# Side-chain replacements in a minibinder against a cyanobacterial thioesterase superfamily protein

The surface this binder covers is a patch of strands and loops on a thioesterase superfamily protein from Cyanobacteriota. It combines valines, isoleucines and other nonpolar residues with loops rich in arginine and lysine.

Target sequence: MTHRWFDYRFRVQPHHTDYSGVVWHGTYIQWMETARVECLRSLEFAFEEFVEAGYDLPVVDLQLRYHQPLTLGTEGLVRTRLDVKQRVKLTWLYEIYNTTPETPQLCITGHALLVPIDMTKRKIARRLPTKLQPMFDSLVEYFAA

Starting minibinder, 81 residues: MRIIINLYRDGELVNRVIIEHEGPSPPTVSEAKAALKRKGLDSDMAEALAIEIPVAIILAPGAKEIEFEVSVEDLEEEINQ

A model of the two together, with the target as the first chain:
Amino acid sequence: MTHRWFDYRFRVQPHHTDYSGVVWHGTYIQWMETARVECLRSLEFAFEEFVEAGYDLPVVDLQLRYHQPLTLGTEGLVRTRLDVKQRVKLTWLYEIYNTTPETPQLCITGHALLVPIDMTKRKIARRLPTKLQPMFDSLVEYFAA
Amino acid sequence: MRIIINLYRDGELVNRVIIEHEGPSPPTVSEAKAALKRKGLDSDMAEALAIEIPVAIILAPGAKEIEFEVSVEDLEEEINQ
């Protein structure tokens, strides 16, 4: 079964690396977040409306497994997708590749777990207001294909 | 830190679970699930309830004790999707 992914392409720059030209772990976290944000924007997820309605969507859990490093001057790809099995938890799955070689090499796998929070009631938002539901439905529909 | 979870069904308290967590960071969801299972919750309930623990800690930074309520009906609905 092939899953739909959202792709974010990058090139390793000096500020992404440590002294030896190896990408440091914080950079992977930034790329993961950038890929998710760009994905949400491309699907017209109106985060500002979500926040204005009194909700937040924090990252609650973040996991990475390092298989191979990326180094200065290489080209790469972050692939991300939403795991649509859960109603309350928004689990974003990630794969990060070195795409410089003809056959891309998997470098990082991971996930980020986001949970909608009702900031007025200060609890998990297991149900969302009707006006916010369409943006979540679009997101789920995209990744369910 | 002490986390107290009051489980309600039809507005009545049916279970009260107390978890001790040490360290500067919230537990992972996997750690929270394991702690709930050690307190006697079955795997499905522990899985559904586990996310409440790190969320509660994020919402009350610096607290030494956190107490909150969860509806058993909400957890069962999540298990059944």

At the start, the binder's second helix lays Ile51, Pro54, Val55, Ile58 and Leu59 across target Val60, Val115, Ile117 and Ile124. From the same helix, Glu47 pairs with target Lys89 and Glu52 with target Arg126. The third helix brings Asp74, Glu77 and Glu78 up to target Arg87, Arg126 and Arg127.

All structures here are computer models, and the effects on binding are predicted from them, not measured. Each candidate is made from the best design so far and compared with it.

## Leu59Ala

Leu59Ala is predicted to weaken binding. Leu59, at the end of the second helix, rests against target Ile117 and Arg122 and makes a backbone hydrogen bond to that arginine. The alanine variant cannot be placed reliably, so lost nonpolar contact is only a likely explanation. Leucine stays.

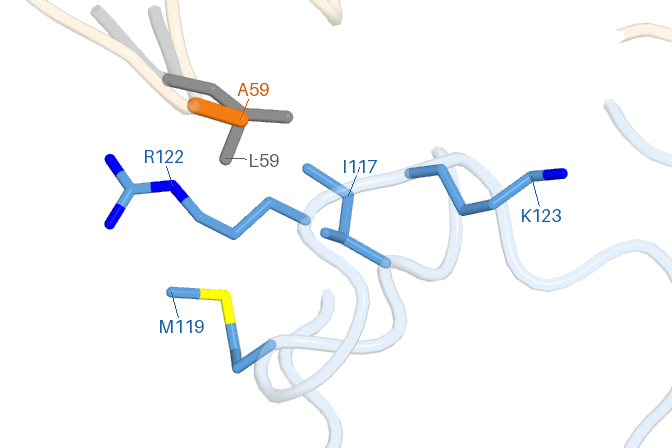
Leu59Ala, with the old side chain in gray, the new one in orange, and target Ile117, Met119, Arg122 and Lys123 in blue. Dashes in these pictures mark polar contacts in a single prediction; the text counts only contacts that most of the models share.

## Pro54Met/Asp74Trp

Together, Pro54Met/Asp74Trp leave predicted binding about the same. Methionine meets target Val60 as proline did, while tryptophan stays against target Arg126 but gives up aspartate's salt bridge to Arg127. Binder Ile58 gains target Pro58, and binder Ile51 and Glu52 lose some packing. The replacements could each be neutral or could offset one another, and neither is kept.

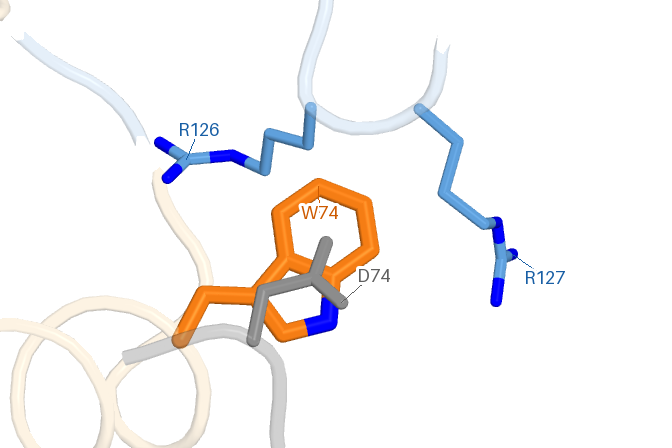
Asp74Trp beside target Arg126 and Arg127.

## Glu52Trp

Glu52Trp brings a large predicted loss and is dropped. This second-helix glutamate does two jobs, lying against target Ile124 and forming a salt bridge with Arg126. There is no trustworthy arrangement for the tryptophan variant, but a bulky neutral ring cannot supply the charge and may not fit the space.

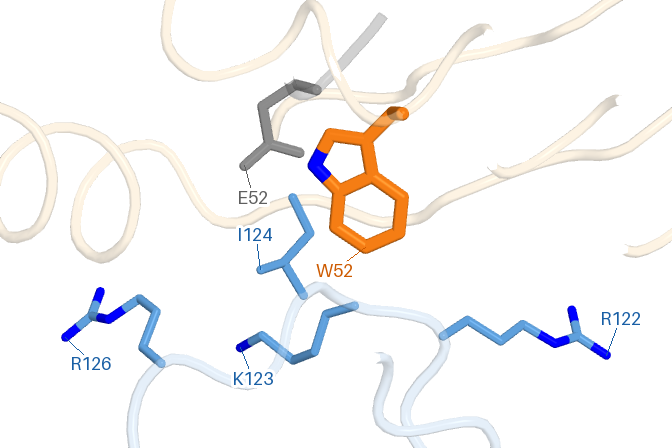
Glu52Trp with target Arg122, Lys123, Ile124 and Arg126.

## Glu78Gln

With Glu78Gln, predicted binding is essentially unchanged. On the third helix, glutamine keeps the contact with target Val88 and makes a hydrogen bond to Arg126 in place of the salt bridge. For a side chain of this length, the charge appears to add little. Glutamate is retained.

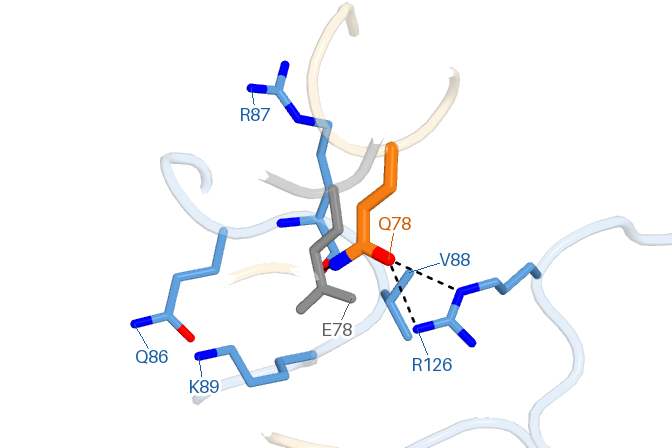
Glu78Gln near target Arg87, Val88, Lys89 and Arg126.

## Pro54Asp/Leu59Val

The Pro54Asp/Leu59Val candidate is less likely to bind, by the model, and is set aside. It puts a charge where proline touched target Val60 and shortens the side chain that reached target Ile117 and Arg122. Either could hurt a nonpolar contact, but the new geometry is uncertain and the effects cannot be separated.

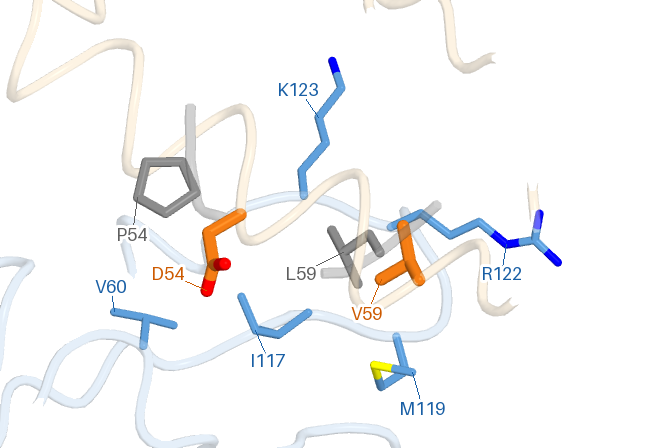
Pro54Asp/Leu59Val with target Val60, Ile117, Met119 and Arg122.

## Glu52Gln

A predicted loss follows from Glu52Gln. Glutamine still lies against target Ile124, but the salt bridge to Arg126 is gone. Binder Ile51, Leu59 and Asp74 also lose their respective links to target Val115, Ile117 and Arg127. Since glutamine is nearly the same shape as glutamate, charge probably matters at this position, and Glu52 stays.

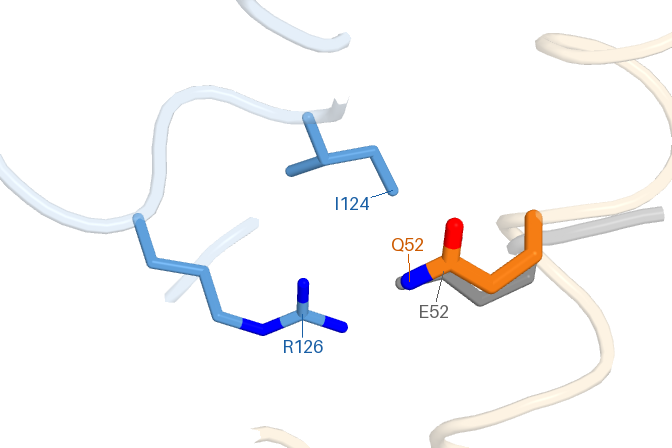
Glu52Gln beside target Ile124 and Arg126.

## Glu77Ser/Glu78Ile

Glu77Ser/Glu78Ile is predicted to weaken binding and is not kept. Binder Glu77 formed salt bridges with target Arg87 and Arg127, and Glu78 with target Arg126. The model gives no dependable picture of the new contacts, though removing neighboring acids plausibly leaves the third helix a poorer match for these basic loops.

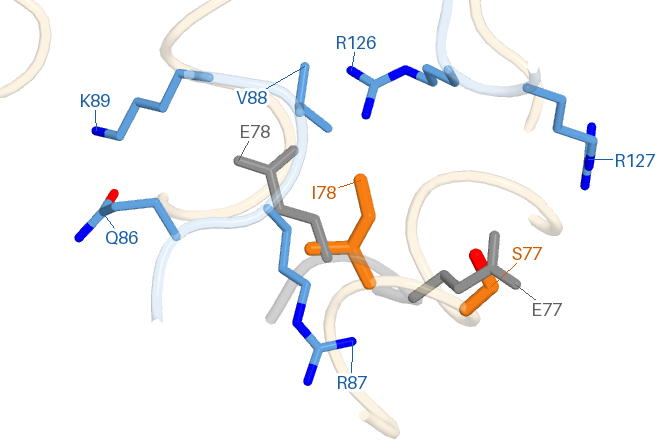
Glu77Ser/Glu78Ile with target Arg87, Val88, Arg126 and Arg127.

## Glu78Asp

Glu78Asp is predicted to strengthen binding, making this the best design so far. Aspartate carries the same charge on a side chain one carbon shorter. It leaves target Val88, keeps the salt bridge to Arg126 and adds one to Arg87, lying against both arginines.

Elsewhere, binder Ile58 gains target Pro58, while binder Ile51 loses target Val115 and binder Asp74 loses its bridge to target Arg127. The likely lesson is that an acid held closer to the helix fits this spot better.

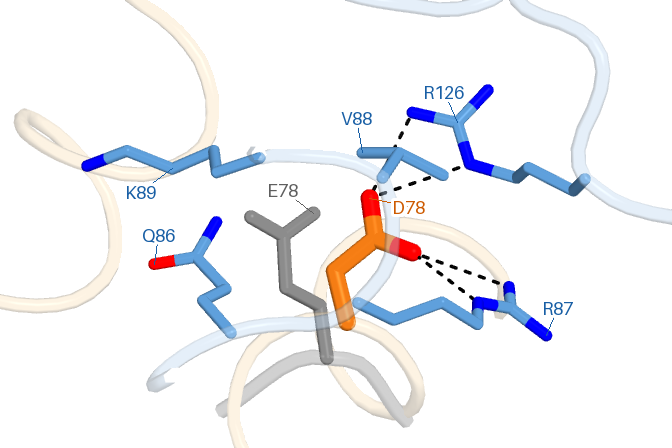
Glu78Asp among target Arg87, Val88, Lys89 and Arg126.

## Val29Leu/Glu47Tyr

Val29Leu/Glu47Tyr gives a predicted gain, and both replacements are carried forward with Asp78. Leucine, on the first helix, touches target Asp61 as valine did. Tyrosine gives up the salt bridge to target Lys89 and only grazes Leu113. Binder Ile51 trades target Ile124 for Leu113, and binder Glu77 and Asp78 both lose their bridges to target Arg87.

Better nonpolar packing around target Leu113 may outweigh the lost charge pairs, but neither replacement can be credited alone.

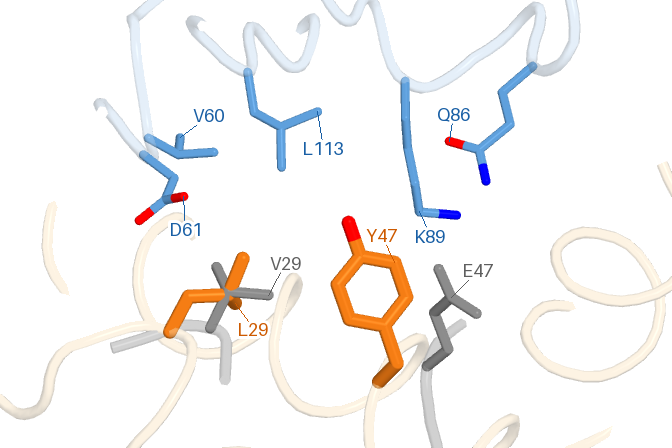
Val29Leu/Glu47Tyr with target Asp61, Lys89 and Leu113.

## Ala60Asn

Ala60Asn makes no appreciable difference to predicted binding. In the loop after the second helix, alanine just brushes target Arg122, whereas asparagine forms a hydrogen bond with it. Such a bond may do little more than replace bonds to water. Alanine remains.

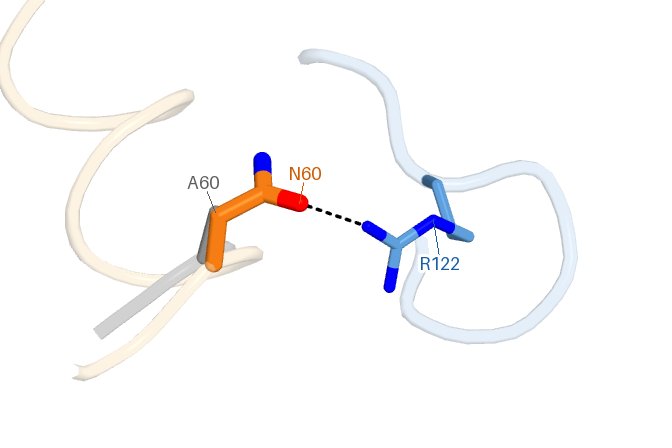
Ala60Asn next to target Arg122.

## Asp78Glu

Asp78Glu makes the design much less likely to bind, by the model. Glutamate regains target Val88 and still pairs with Arg126, but binder Asp74 loses the salt bridge it has with that arginine in the best design so far. The longer side chain may disturb how the acids share their partner. This agrees with the earlier comparison of the same residues, and Asp78 stays.

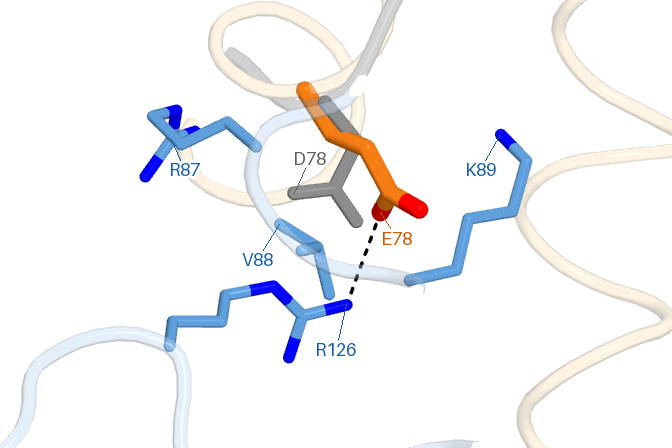
Asp78Glu with target Arg87, Val88, Lys89 and Arg126.

## Asp74Trp

On its own, Asp74Trp produces a predicted loss and is discarded. Tryptophan lies against target Arg126 without aspartate's salt bridge, and binder Glu77 loses its bridge to target Arg127. The same replacement was neutral alongside Pro54Met. Methionine may have compensated there, or Asp74 may matter more now that it pairs with target Arg126.

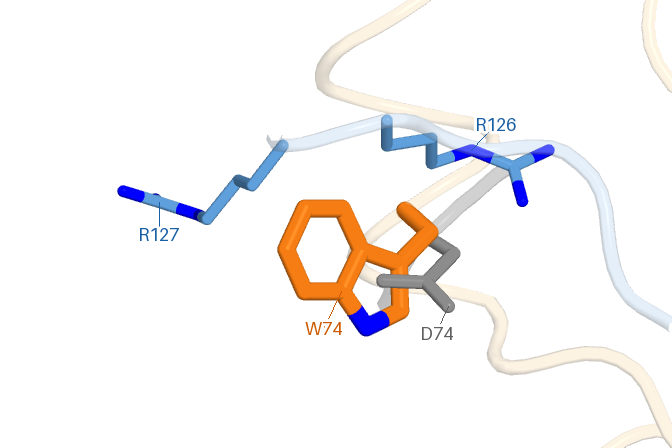
Asp74Trp shown with target Arg126 and Arg127.

## Ile51Trp/Gln81Asp

Ile51Trp/Gln81Asp is predicted to weaken binding sharply, so neither is adopted. Tryptophan touches target Lys89 and Leu113, as isoleucine did. At the binder's C-terminus, glutamine's faint contact with target Lys85 gives way to an aspartate that forms a salt bridge with Arg87 and a hydrogen bond to its backbone. Binder Ile58 gains target Val60, while binder Leu59 loses target Ile117.

These contacts do not readily explain so large a loss. The bulky ring might shift the second helix, but it is not tested alone.

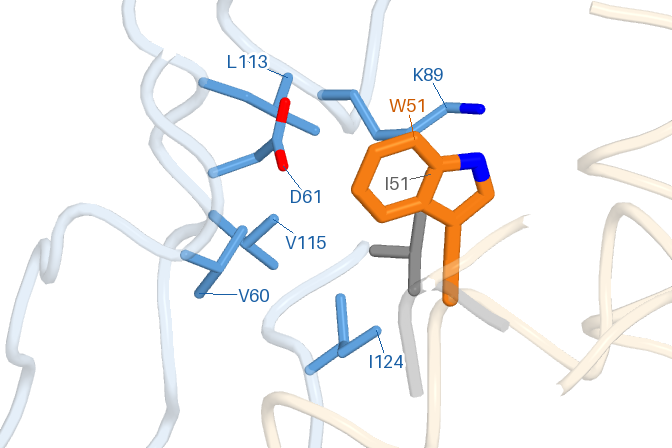
Ile51Trp with target Val60, Lys89, Leu113, Val115 and Ile124.

## Asp78Ala

The model finds the Asp78Ala candidate less likely to bind. Alanine hardly reaches target Arg126 and cannot form the salt bridge, so aspartate is kept. The loss is smaller than with glutamate, suggesting that excess length can cost more here than a missing charge.

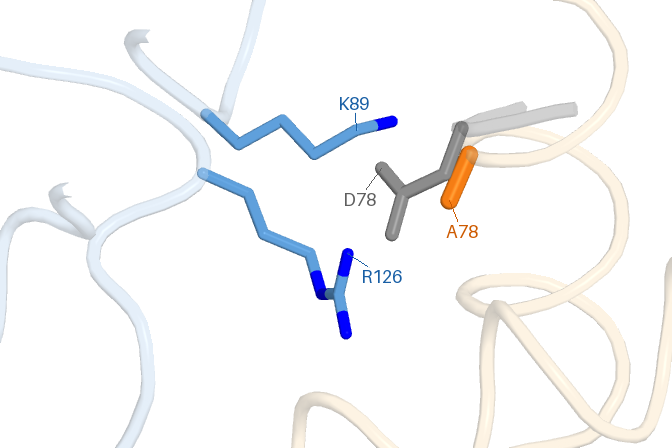
Asp78Ala near target Lys89 and Arg126.

## Leu29His/Pro54Thr

For Leu29His/Pro54Thr, the result is a predicted loss. Histidine still meets target Asp61, and threonine target Val60. Binder Ser30 gains a hydrogen bond to target Gln63, and target Val115 now touches binder Ile51 instead of Val55. Both new side chains are more polar, which may suit this face less well, though the contacts show no clear cause. The pair is dropped.

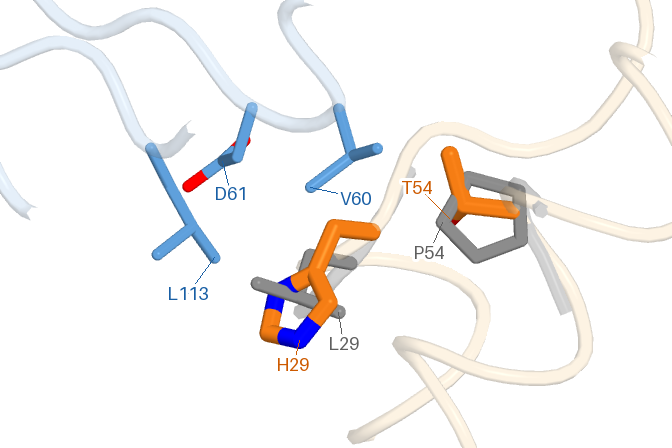
Leu29His/Pro54Thr with target Val60, Asp61 and Leu113.

## Ile51Asp

Ile51Asp causes a steep predicted loss, and isoleucine stays. Aspartate forms a salt bridge with target Lys89 but loses Leu113, while binder Ile58 picks up target Val60. The new charge pair probably cannot repay the cost of giving up nonpolar packing and stripping water from a carboxylate.

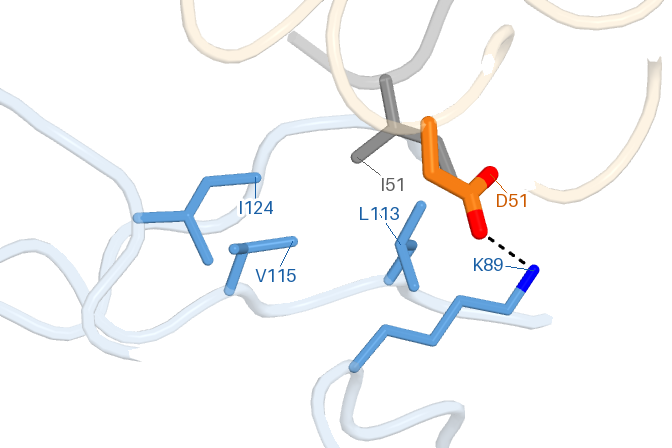
Ile51Asp among target Lys89, Leu113, Val115 and Ile124.

## Pro54Ile

With Pro54Ile, the design is more likely to bind, by the model, and becomes the best design so far. Isoleucine sits against target Val60 just as proline did, and binder Val55 loses target Val115, so the contacts alone do not explain the gain. Isoleucine may cover the valine more snugly. It also restores the backbone NH that proline lacks, which could steady the second helix.

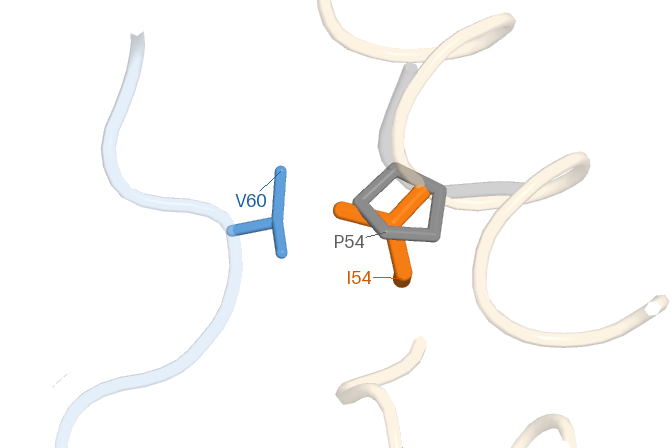
Pro54Ile beside target Val60.

## Asn80Tyr

Predicted binding holds steady with Asn80Tyr. Neither side chain makes a lasting contact with the target from this spot near the end of the third helix, so the ring presumably has nothing to add. Asparagine is retained.

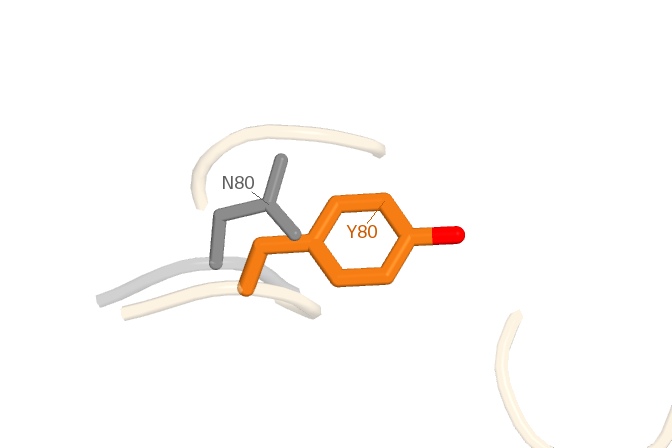
Asn80Tyr, with no target residue close enough to be drawn.

## Leu59Lys

Leu59Lys is predicted to weaken binding greatly and is not carried forward. In the best design so far, leucine nestles against target Ile117, Met119 and Arg122, with a backbone hydrogen bond to the arginine. Lysine exchanges all of this for a salt bridge to target Asp56. Taken with the alanine result, this suggests the site needs both reach and nonpolar character.

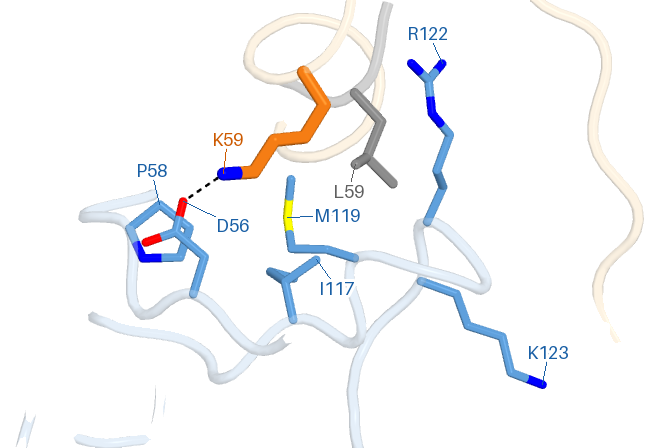
Leu59Lys with target Asp56, Ile117, Met119 and Arg122.

## The final design and what this target wants

The best design overall carries Val29Leu/Glu47Tyr/Pro54Ile/Glu78Asp. It shows a large predicted gain over the start, and its interface is modelled with confidence.

Final sequence: MRIIINLYRDGELVNRVIIEHEGPSPPTLSEAKAALKRKGLDSDMAYALAIEIIVAIILAPGAKEIEFEVSVEDLEEDINQ

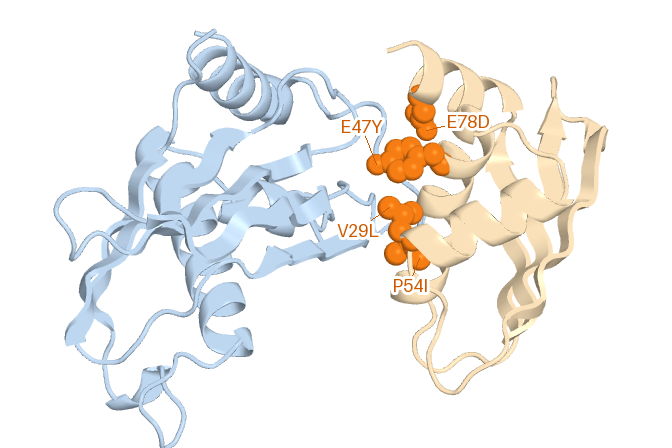
The final complex, with the target in pale blue, the binder in pale orange and the side chains that differ from the start as orange spheres.

The predictions favor a nonpolar face on the binder's second helix. Ile51 meets target Lys89 and Leu113, Ile54 covers target Val60, and Leu59 reaches target Ile117, Met119 and Arg122. Binder Val55 and Ile58 complete this face, though neither is varied. Binder Leu29 and Tyr47, finally resting against target Asp61 and Lys89, are favored as a pair.

They also favor acids around target Arg126: glutamate at binder position 52, aspartate at 74, and the short aspartate over glutamate at 78. Binder Glu77 extends this acidic group to target Arg127. The replacements at peripheral positions 60 and 80 make little predicted difference.

By the model, the things to avoid are a charge at binder position 51 or 59, a small side chain at 59, and removal of the acids facing target Arg126. Tryptophan at 51 and polar residues at 54 are suspect too, although they appear only in paired replacements. On this surface, a new salt bridge is predicted to be a poor trade when it costs nonpolar packing.